Interviewer: The target is HDC06929, a protein from Drosophilinae, and the binder is an antibody Fv.

The target sequence: MFPDLPQKPPRTLRYVEKAFDLVKSKKHVRDVVILNESGHPVMSTMDREDAVQFSGPFQAIRGRLERGMSKIDPTDELLMLRIRTRTNEVLLVPDSKITLLVVQNAHDYFEK

The starting heavy and light chains: VH: EVTLKESGPALVKPTQTLTLTCTFSGFSLSIKEKNVGWIRQPPGKALEWLANIYTGGISDYNPSLKNRLTISKDTSKNQVVLTMTNMDPVDTATYYCARVRFSGPSVWGQGTMVTVSS VL: DIQMTQSPSSLSASVGDRVTITCLASEDIFKQLAWYQQKPGKAPKLLIYAASTLESGVPSRFSGSGSGTDYTLTISSLQPEDFATYYCQQYSNRLYTFGGGTKVEIK

Where do they meet?

Designer: The target's site includes an acidic cluster of Asp47, Glu49 and Asp50, a strand from Val42 to Ser44, and a helix bearing Phe20, Asp21 and Lys24. Binder residues are marked heavy or light, and all others are the target's. Numbering is sequential along each chain. Every structure and effect on binding here comes from computation, not experiment.

Interviewer: Would you expect heavy p.Arg99Glu to loosen the binder's hold?

Designer: Yes, the predicted hold is far looser. In CDR-H3, heavy Arg99 forms salt bridges with Asp47 and Glu49. With glutamate, the binder cannot be placed reliably, probably because acid now faces acid. The start remains our baseline, the best design so far.

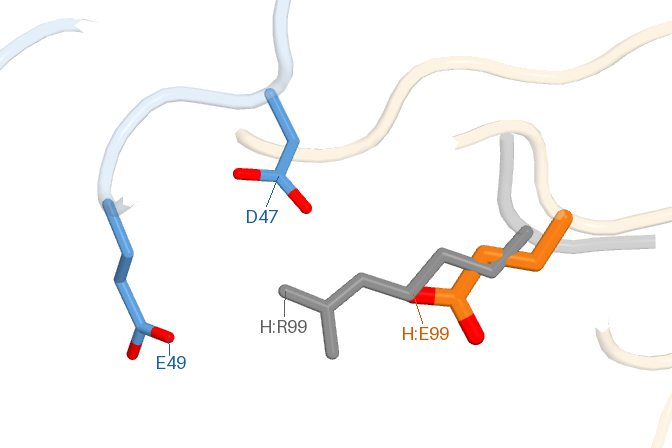
Heavy p.Arg99Glu is shown with Asp47 and Glu49, the old side chain in gray, the new in orange and target residues in blue. Here and below, any dashes link polar atoms that lie close in one sampled model; a bond that most other predictions lack is treated as absent in the text.

Interviewer: Is heavy p.Ile58Leu with heavy p.Ser59Arg neutral as far as binding goes?

Designer: No, it's predicted to be detrimental. In CDR-H2, leucine keeps isoleucine's contacts with Phe20 and Met43 but trades Lys24 for Ser44. Arginine retains serine's backbone hydrogen bond to Lys24. These small shifts don't clearly explain the loss, and neither mutation is kept.

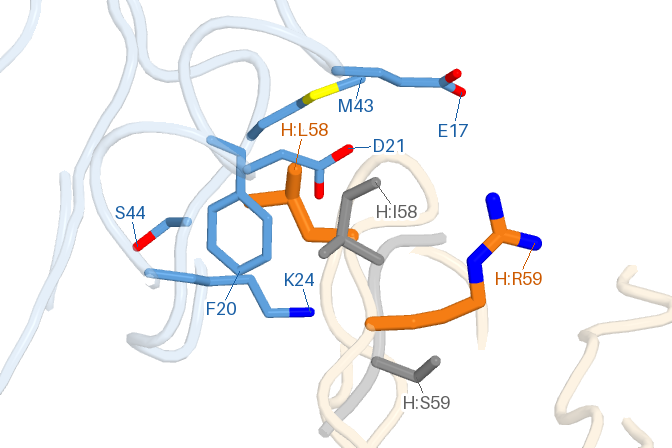
Heavy p.Ile58Leu and p.Ser59Arg appear with target Phe20, Lys24, Met43 and Ser44.

Interviewer: Does heavy p.Phe102Tyr disrupt association with the target?

Designer: No, modelled association is promoted, and this variant becomes the baseline. Either ring at this CDR-H3 position rests against Asp50. A hydroxyl may suit that polar neighbourhood, but no new hydrogen bond appears to account for the gain.

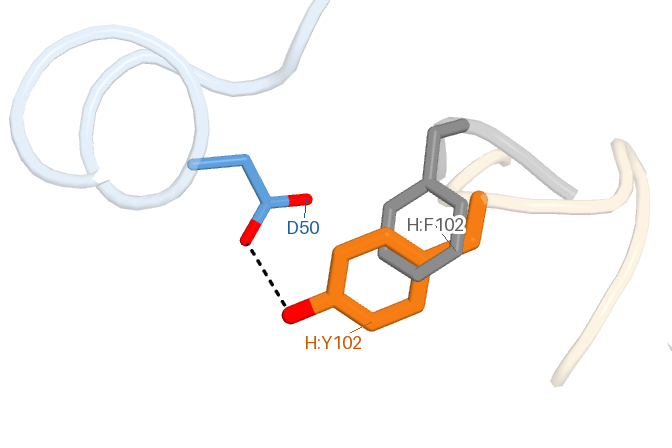
Heavy p.Phe102Tyr is shown beside target Asp50.

Interviewer: Would heavy p.Thr55Leu with heavy p.Tyr102Met loosen the hold?

Designer: No, they're predicted to tighten it, and both carry forward. In CDR-H2, threonine hydrogen-bonds to the Ser44 backbone. Leucine bonds there through its own backbone while nestling against Pro41, Val42, Ser44 and Arg48. Methionine keeps tyrosine's contact with Asp50 and also reaches Met46 and Phe54. Broader hydrophobic packing is the likely benefit, though the credit can't be divided.

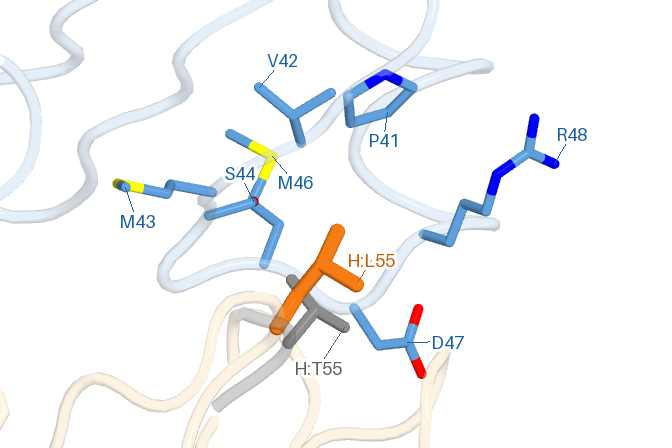
Heavy p.Thr55Leu appears with target Pro41, Val42, Ser44 and Arg48.

Interviewer: Is heavy p.Glu33Asp plus heavy p.Leu55Val a neutral change?

Designer: Yes, about neutral in the prediction, so the baseline stands. In CDR-H1, the shorter aspartate loses the salt bridge to Arg48 but keeps the packing and backbone hydrogen bond. Valine touches Asp47 in place of leucine's wider patch and still bonds to Ser44. The surviving backbone bonds may explain the tolerance.

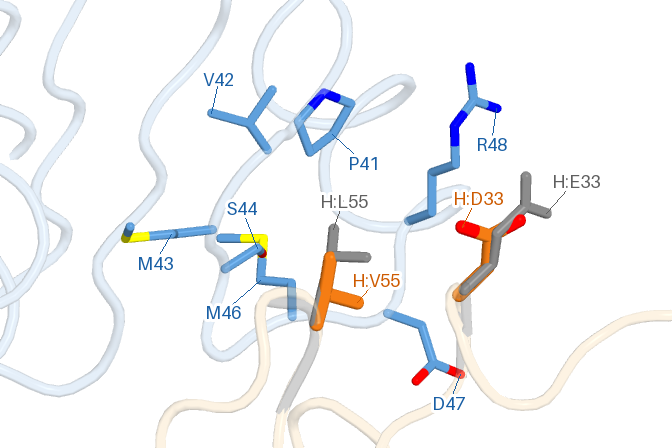
Heavy p.Glu33Asp and p.Leu55Val are shown with target Ser44, Asp47 and Arg48.

Interviewer: Does heavy p.Pro105Leu disrupt association?

Designer: No, computed association is essentially unaffected. Neither residue at this CDR-H3 position makes lasting contact with the target. Nearby, heavy Arg101 gains packing against Asp47 and heavy Met102 a backbone hydrogen bond to Asp50, without evident benefit. Proline stays.

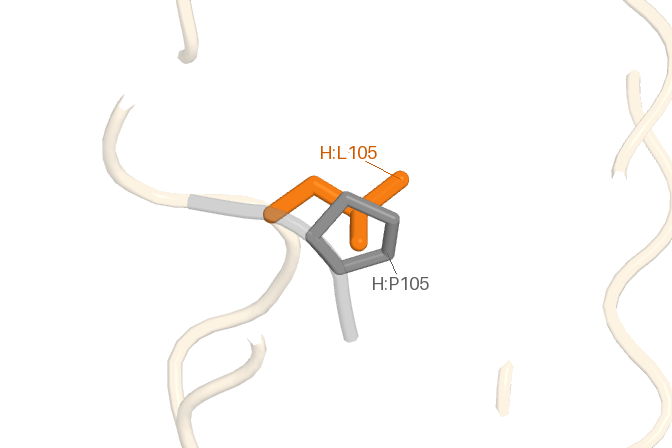
Heavy p.Pro105Leu is shown with no target residue near enough to draw.

Interviewer: Would you expect heavy p.Arg99Lys with light p.Arg94Tyr to loosen the grip?

Designer: Yes, the predicted grip is much weaker, and both are dropped. In the baseline, heavy Arg99 pairs with Asp47 and Glu49, while light Arg94, in CDR-L3, hydrogen-bonds to the backbones of Lys24, Val29 and Arg30. Lysine preserves charge, but both replacements lack arginine's branched hydrogen-bond donors. The variant has no trustworthy bound structure, and this pairing can't apportion blame.

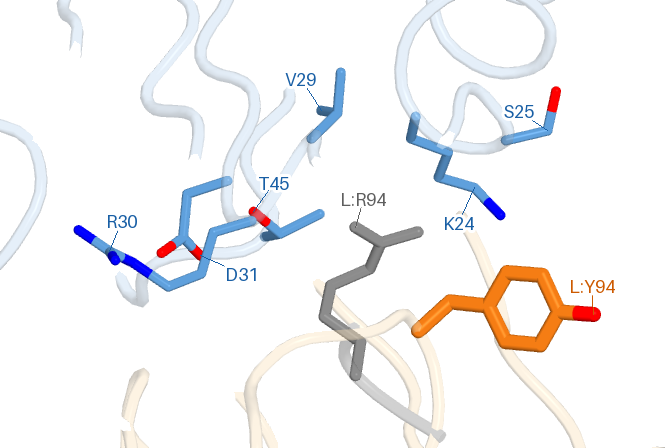
Light p.Arg94Tyr, laid onto the earlier design's pose, appears with target Lys24, Val29, Arg30 and Thr45.

Interviewer: Is heavy p.Glu33Phe neutral for binding?

Designer: Yes, roughly neutral as computed, so glutamate stays. Phenylalanine gives up the salt bridge but still lies against Arg48 and bonds to its backbone. As with aspartate, that bridge seems dispensable.

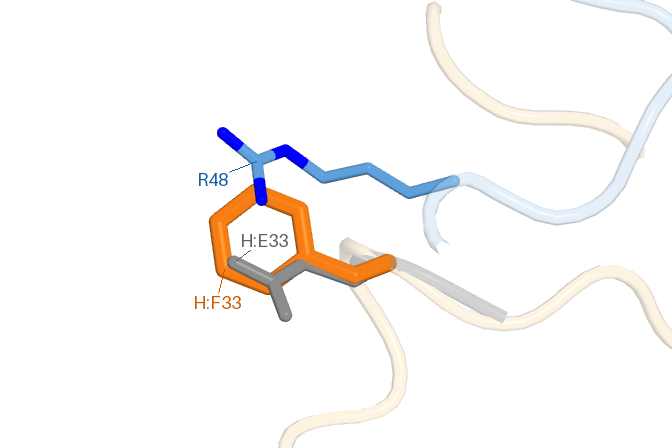
Heavy p.Glu33Phe is shown beside target Arg48.

Interviewer: Does light p.Arg94Tyr alone disrupt association?

Designer: Yes, predicted association is severely disrupted, so arginine stays. Tyrosine still touches Lys24 and Thr45, but the hydrogen bonds to the target's backbone vanish. The binder shifts, and the losses include heavy Ser59's bond to Lys24 and heavy Leu55's contact with Val42. Arginine's bonds apparently anchor the orientation, outweighing its closeness to the like-charged Lys24.

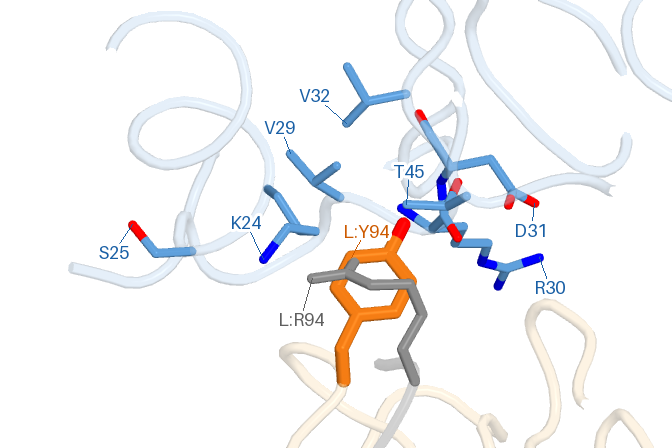
Light p.Arg94Tyr appears with target Lys24, Val29, Arg30 and Thr45.

Interviewer: Would heavy p.Tyr54Leu with heavy p.Gly56Leu loosen the hold?

Designer: Yes, the modelled hold loosens, and neither is kept. Heavy Leu54 meets Thr45 as tyrosine does. Heavy Leu56 presses against Val42, which glycine only grazes. Between them, heavy Leu55 loses its Ser44 backbone bond and its packing with Val42 and Arg48. Replacing the small, flexible glycine may distort CDR-H2, though losing tyrosine could contribute.

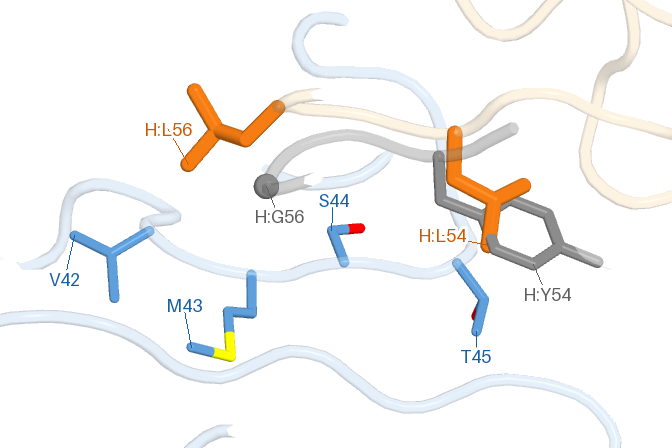
Heavy p.Tyr54Leu and p.Gly56Leu are shown along target Val42 to Thr45.

Interviewer: Is heavy p.Arg101Tyr a neutral change?

Designer: No, it's predicted to be highly detrimental and is set aside. This CDR-H3 arginine forms salt bridges with Asp47 and Asp50, whereas tyrosine scarcely reaches them. Heavy Arg99 also loses its bridge to Glu49. The acidic cluster appears to need positive charge here.

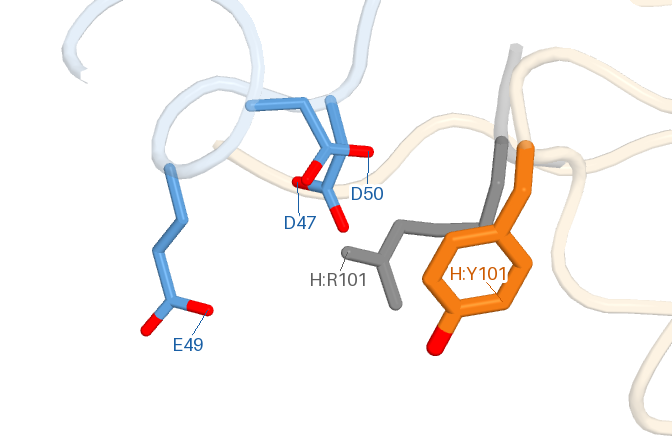
Heavy p.Arg101Tyr appears with target Asp47, Glu49 and Asp50.

Interviewer: Does heavy p.Ile58Ser disrupt association?

Designer: No, association is promoted in the prediction, and serine joins the baseline. Before the change, isoleucine leans on Glu17, Phe20 and Lys24. Serine keeps the Phe20 contact and hydrogen-bonds to Asp21 and Lys24. This largely charged helix face seems to prefer a small polar partner, even though light Glu27 loses a salt bridge with Lys27.

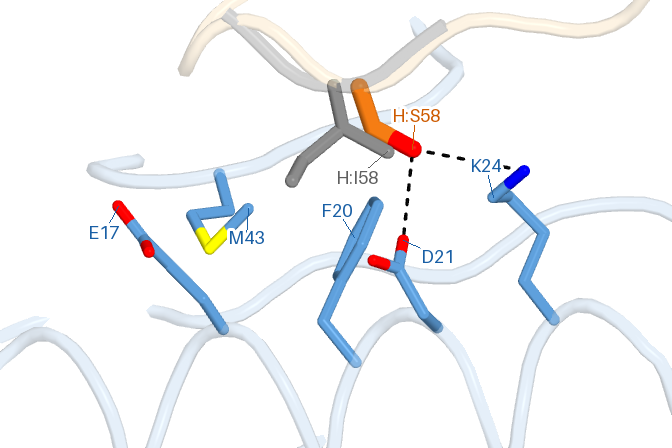
Heavy p.Ile58Ser is shown with target Glu17, Phe20, Asp21 and Lys24.

Interviewer: Would you expect heavy p.Asn35Glu with light p.Gln32Glu to loosen the hold?

Designer: Yes, the computed hold loosens greatly, so neither carries forward. Heavy Asn35, in CDR-H1, hydrogen-bonds to the backbones of Thr45 and Met46, and through its own backbone to Asp47. Light Gln32, in CDR-L1, touches and hydrogen-bonds to Arg30. The variant's placement is too uncertain to read contacts from. Added negative charge near Asp47 is a plausible cause, but neither mutation is isolated.

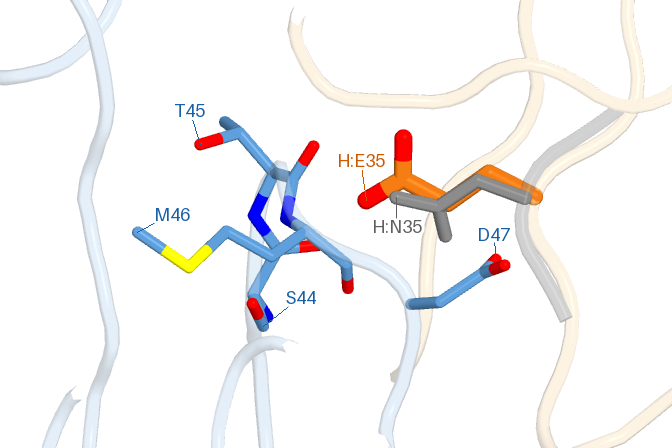
Heavy p.Asn35Glu appears beside target Ser44 to Asp47.

Interviewer: Is heavy p.Ser28Pro neutral as far as binding goes?

Designer: Yes, it's predicted to be about neutral, and serine stays. Neither residue at this CDR-H1 position steadily engages the target. Heavy Asn35 loses its backbone bond to Asp47, apparently at little cost.

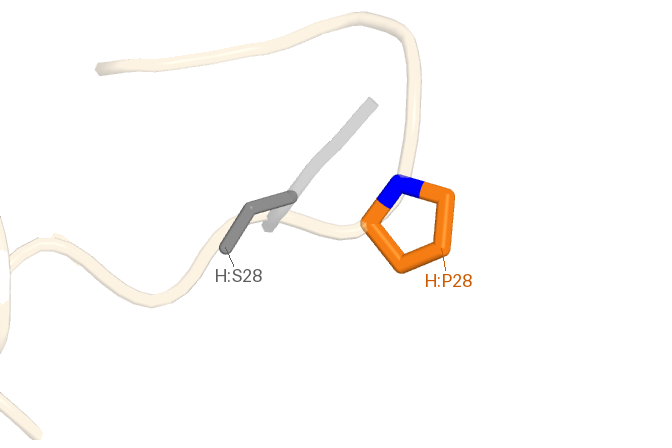
Heavy p.Ser28Pro is shown with no target residue within drawing range.

Interviewer: Does heavy p.Gly56Lys with light p.Gln32Tyr disrupt association?

Designer: Yes, modelled association is disrupted, and the baseline stands. Lysine adds packing against Val42 and Met43, and tyrosine keeps the Arg30 contacts while adding a hydrogen bond to Asn88. However, heavy Leu55 loses its Ser44 backbone bond, and heavy Ser58 its bond to Lys24. That echoes the other glycine replacement and suggests a disturbed loop, though a second mutation again clouds the cause.

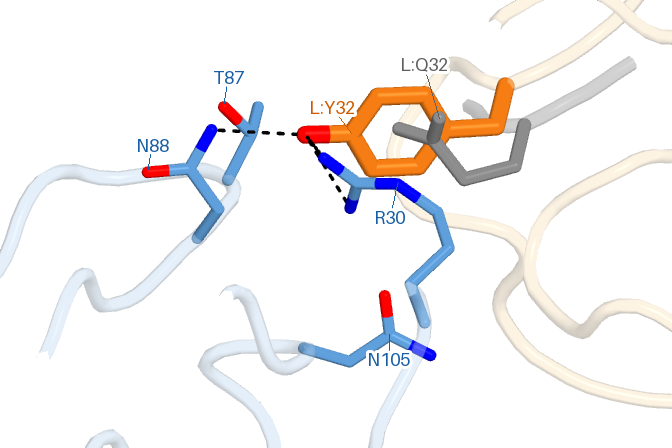
Light p.Gln32Tyr appears with target Arg30, Thr87, Asn88 and Asn105.

Interviewer: Which design comes out best overall?

Designer: The one carrying heavy p.Thr55Leu, p.Ile58Ser and p.Phe102Met. Its predicted binding is far better than the start's, and its interface is modelled with confidence.

Its sequence: VH: EVTLKESGPALVKPTQTLTLTCTFSGFSLSIKEKNVGWIRQPPGKALEWLANIYLGGSSDYNPSLKNRLTISKDTSKNQVVLTMTNMDPVDTATYYCARVRMSGPSVWGQGTMVTVSS VL: DIQMTQSPSSLSASVGDRVTITCLASEDIFKQLAWYQQKPGKAPKLLIYAASTLESGVPSRFSGSGSGTDYTLTISSLQPEDFATYYCQQYSNRLYTFGGGTKVEIK

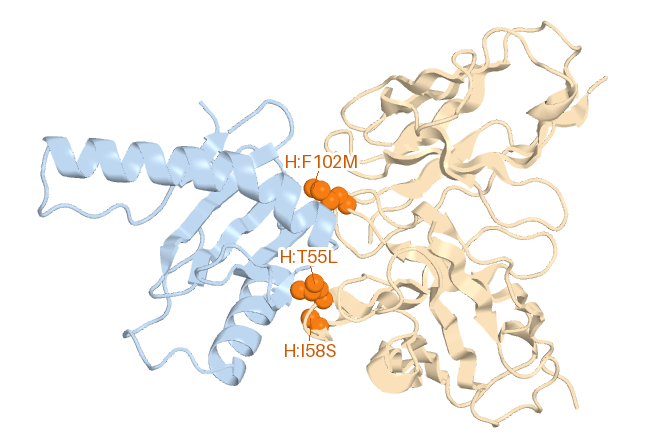
The whole final complex shows the target in pale blue and the binder in pale orange, with side chains that differ from the start as orange spheres.

Interviewer: What does this target want from a binder?

Designer: The predictions favor arginines at heavy 99 and 101 facing the acidic cluster, and at light 94 bonding to the target's backbone. They favor small, polar serine at heavy 58 against the helix. Leucine at heavy 55 and methionine at heavy 102 are favored together for hydrophobic packing, though valine seems tolerated at heavy 55. With evidence only from paired mutations, they lean toward keeping heavy Asn35 and heavy Gly56. Heavy 28, 33 and 105 accept the replacements tried without clear gain.

They disfavor acids facing the acidic cluster, tyrosine in place of heavy Arg101 or light Arg94, and probably bulk at heavy 56, where added packing coincides with losing the neighbouring backbone bond to Ser44.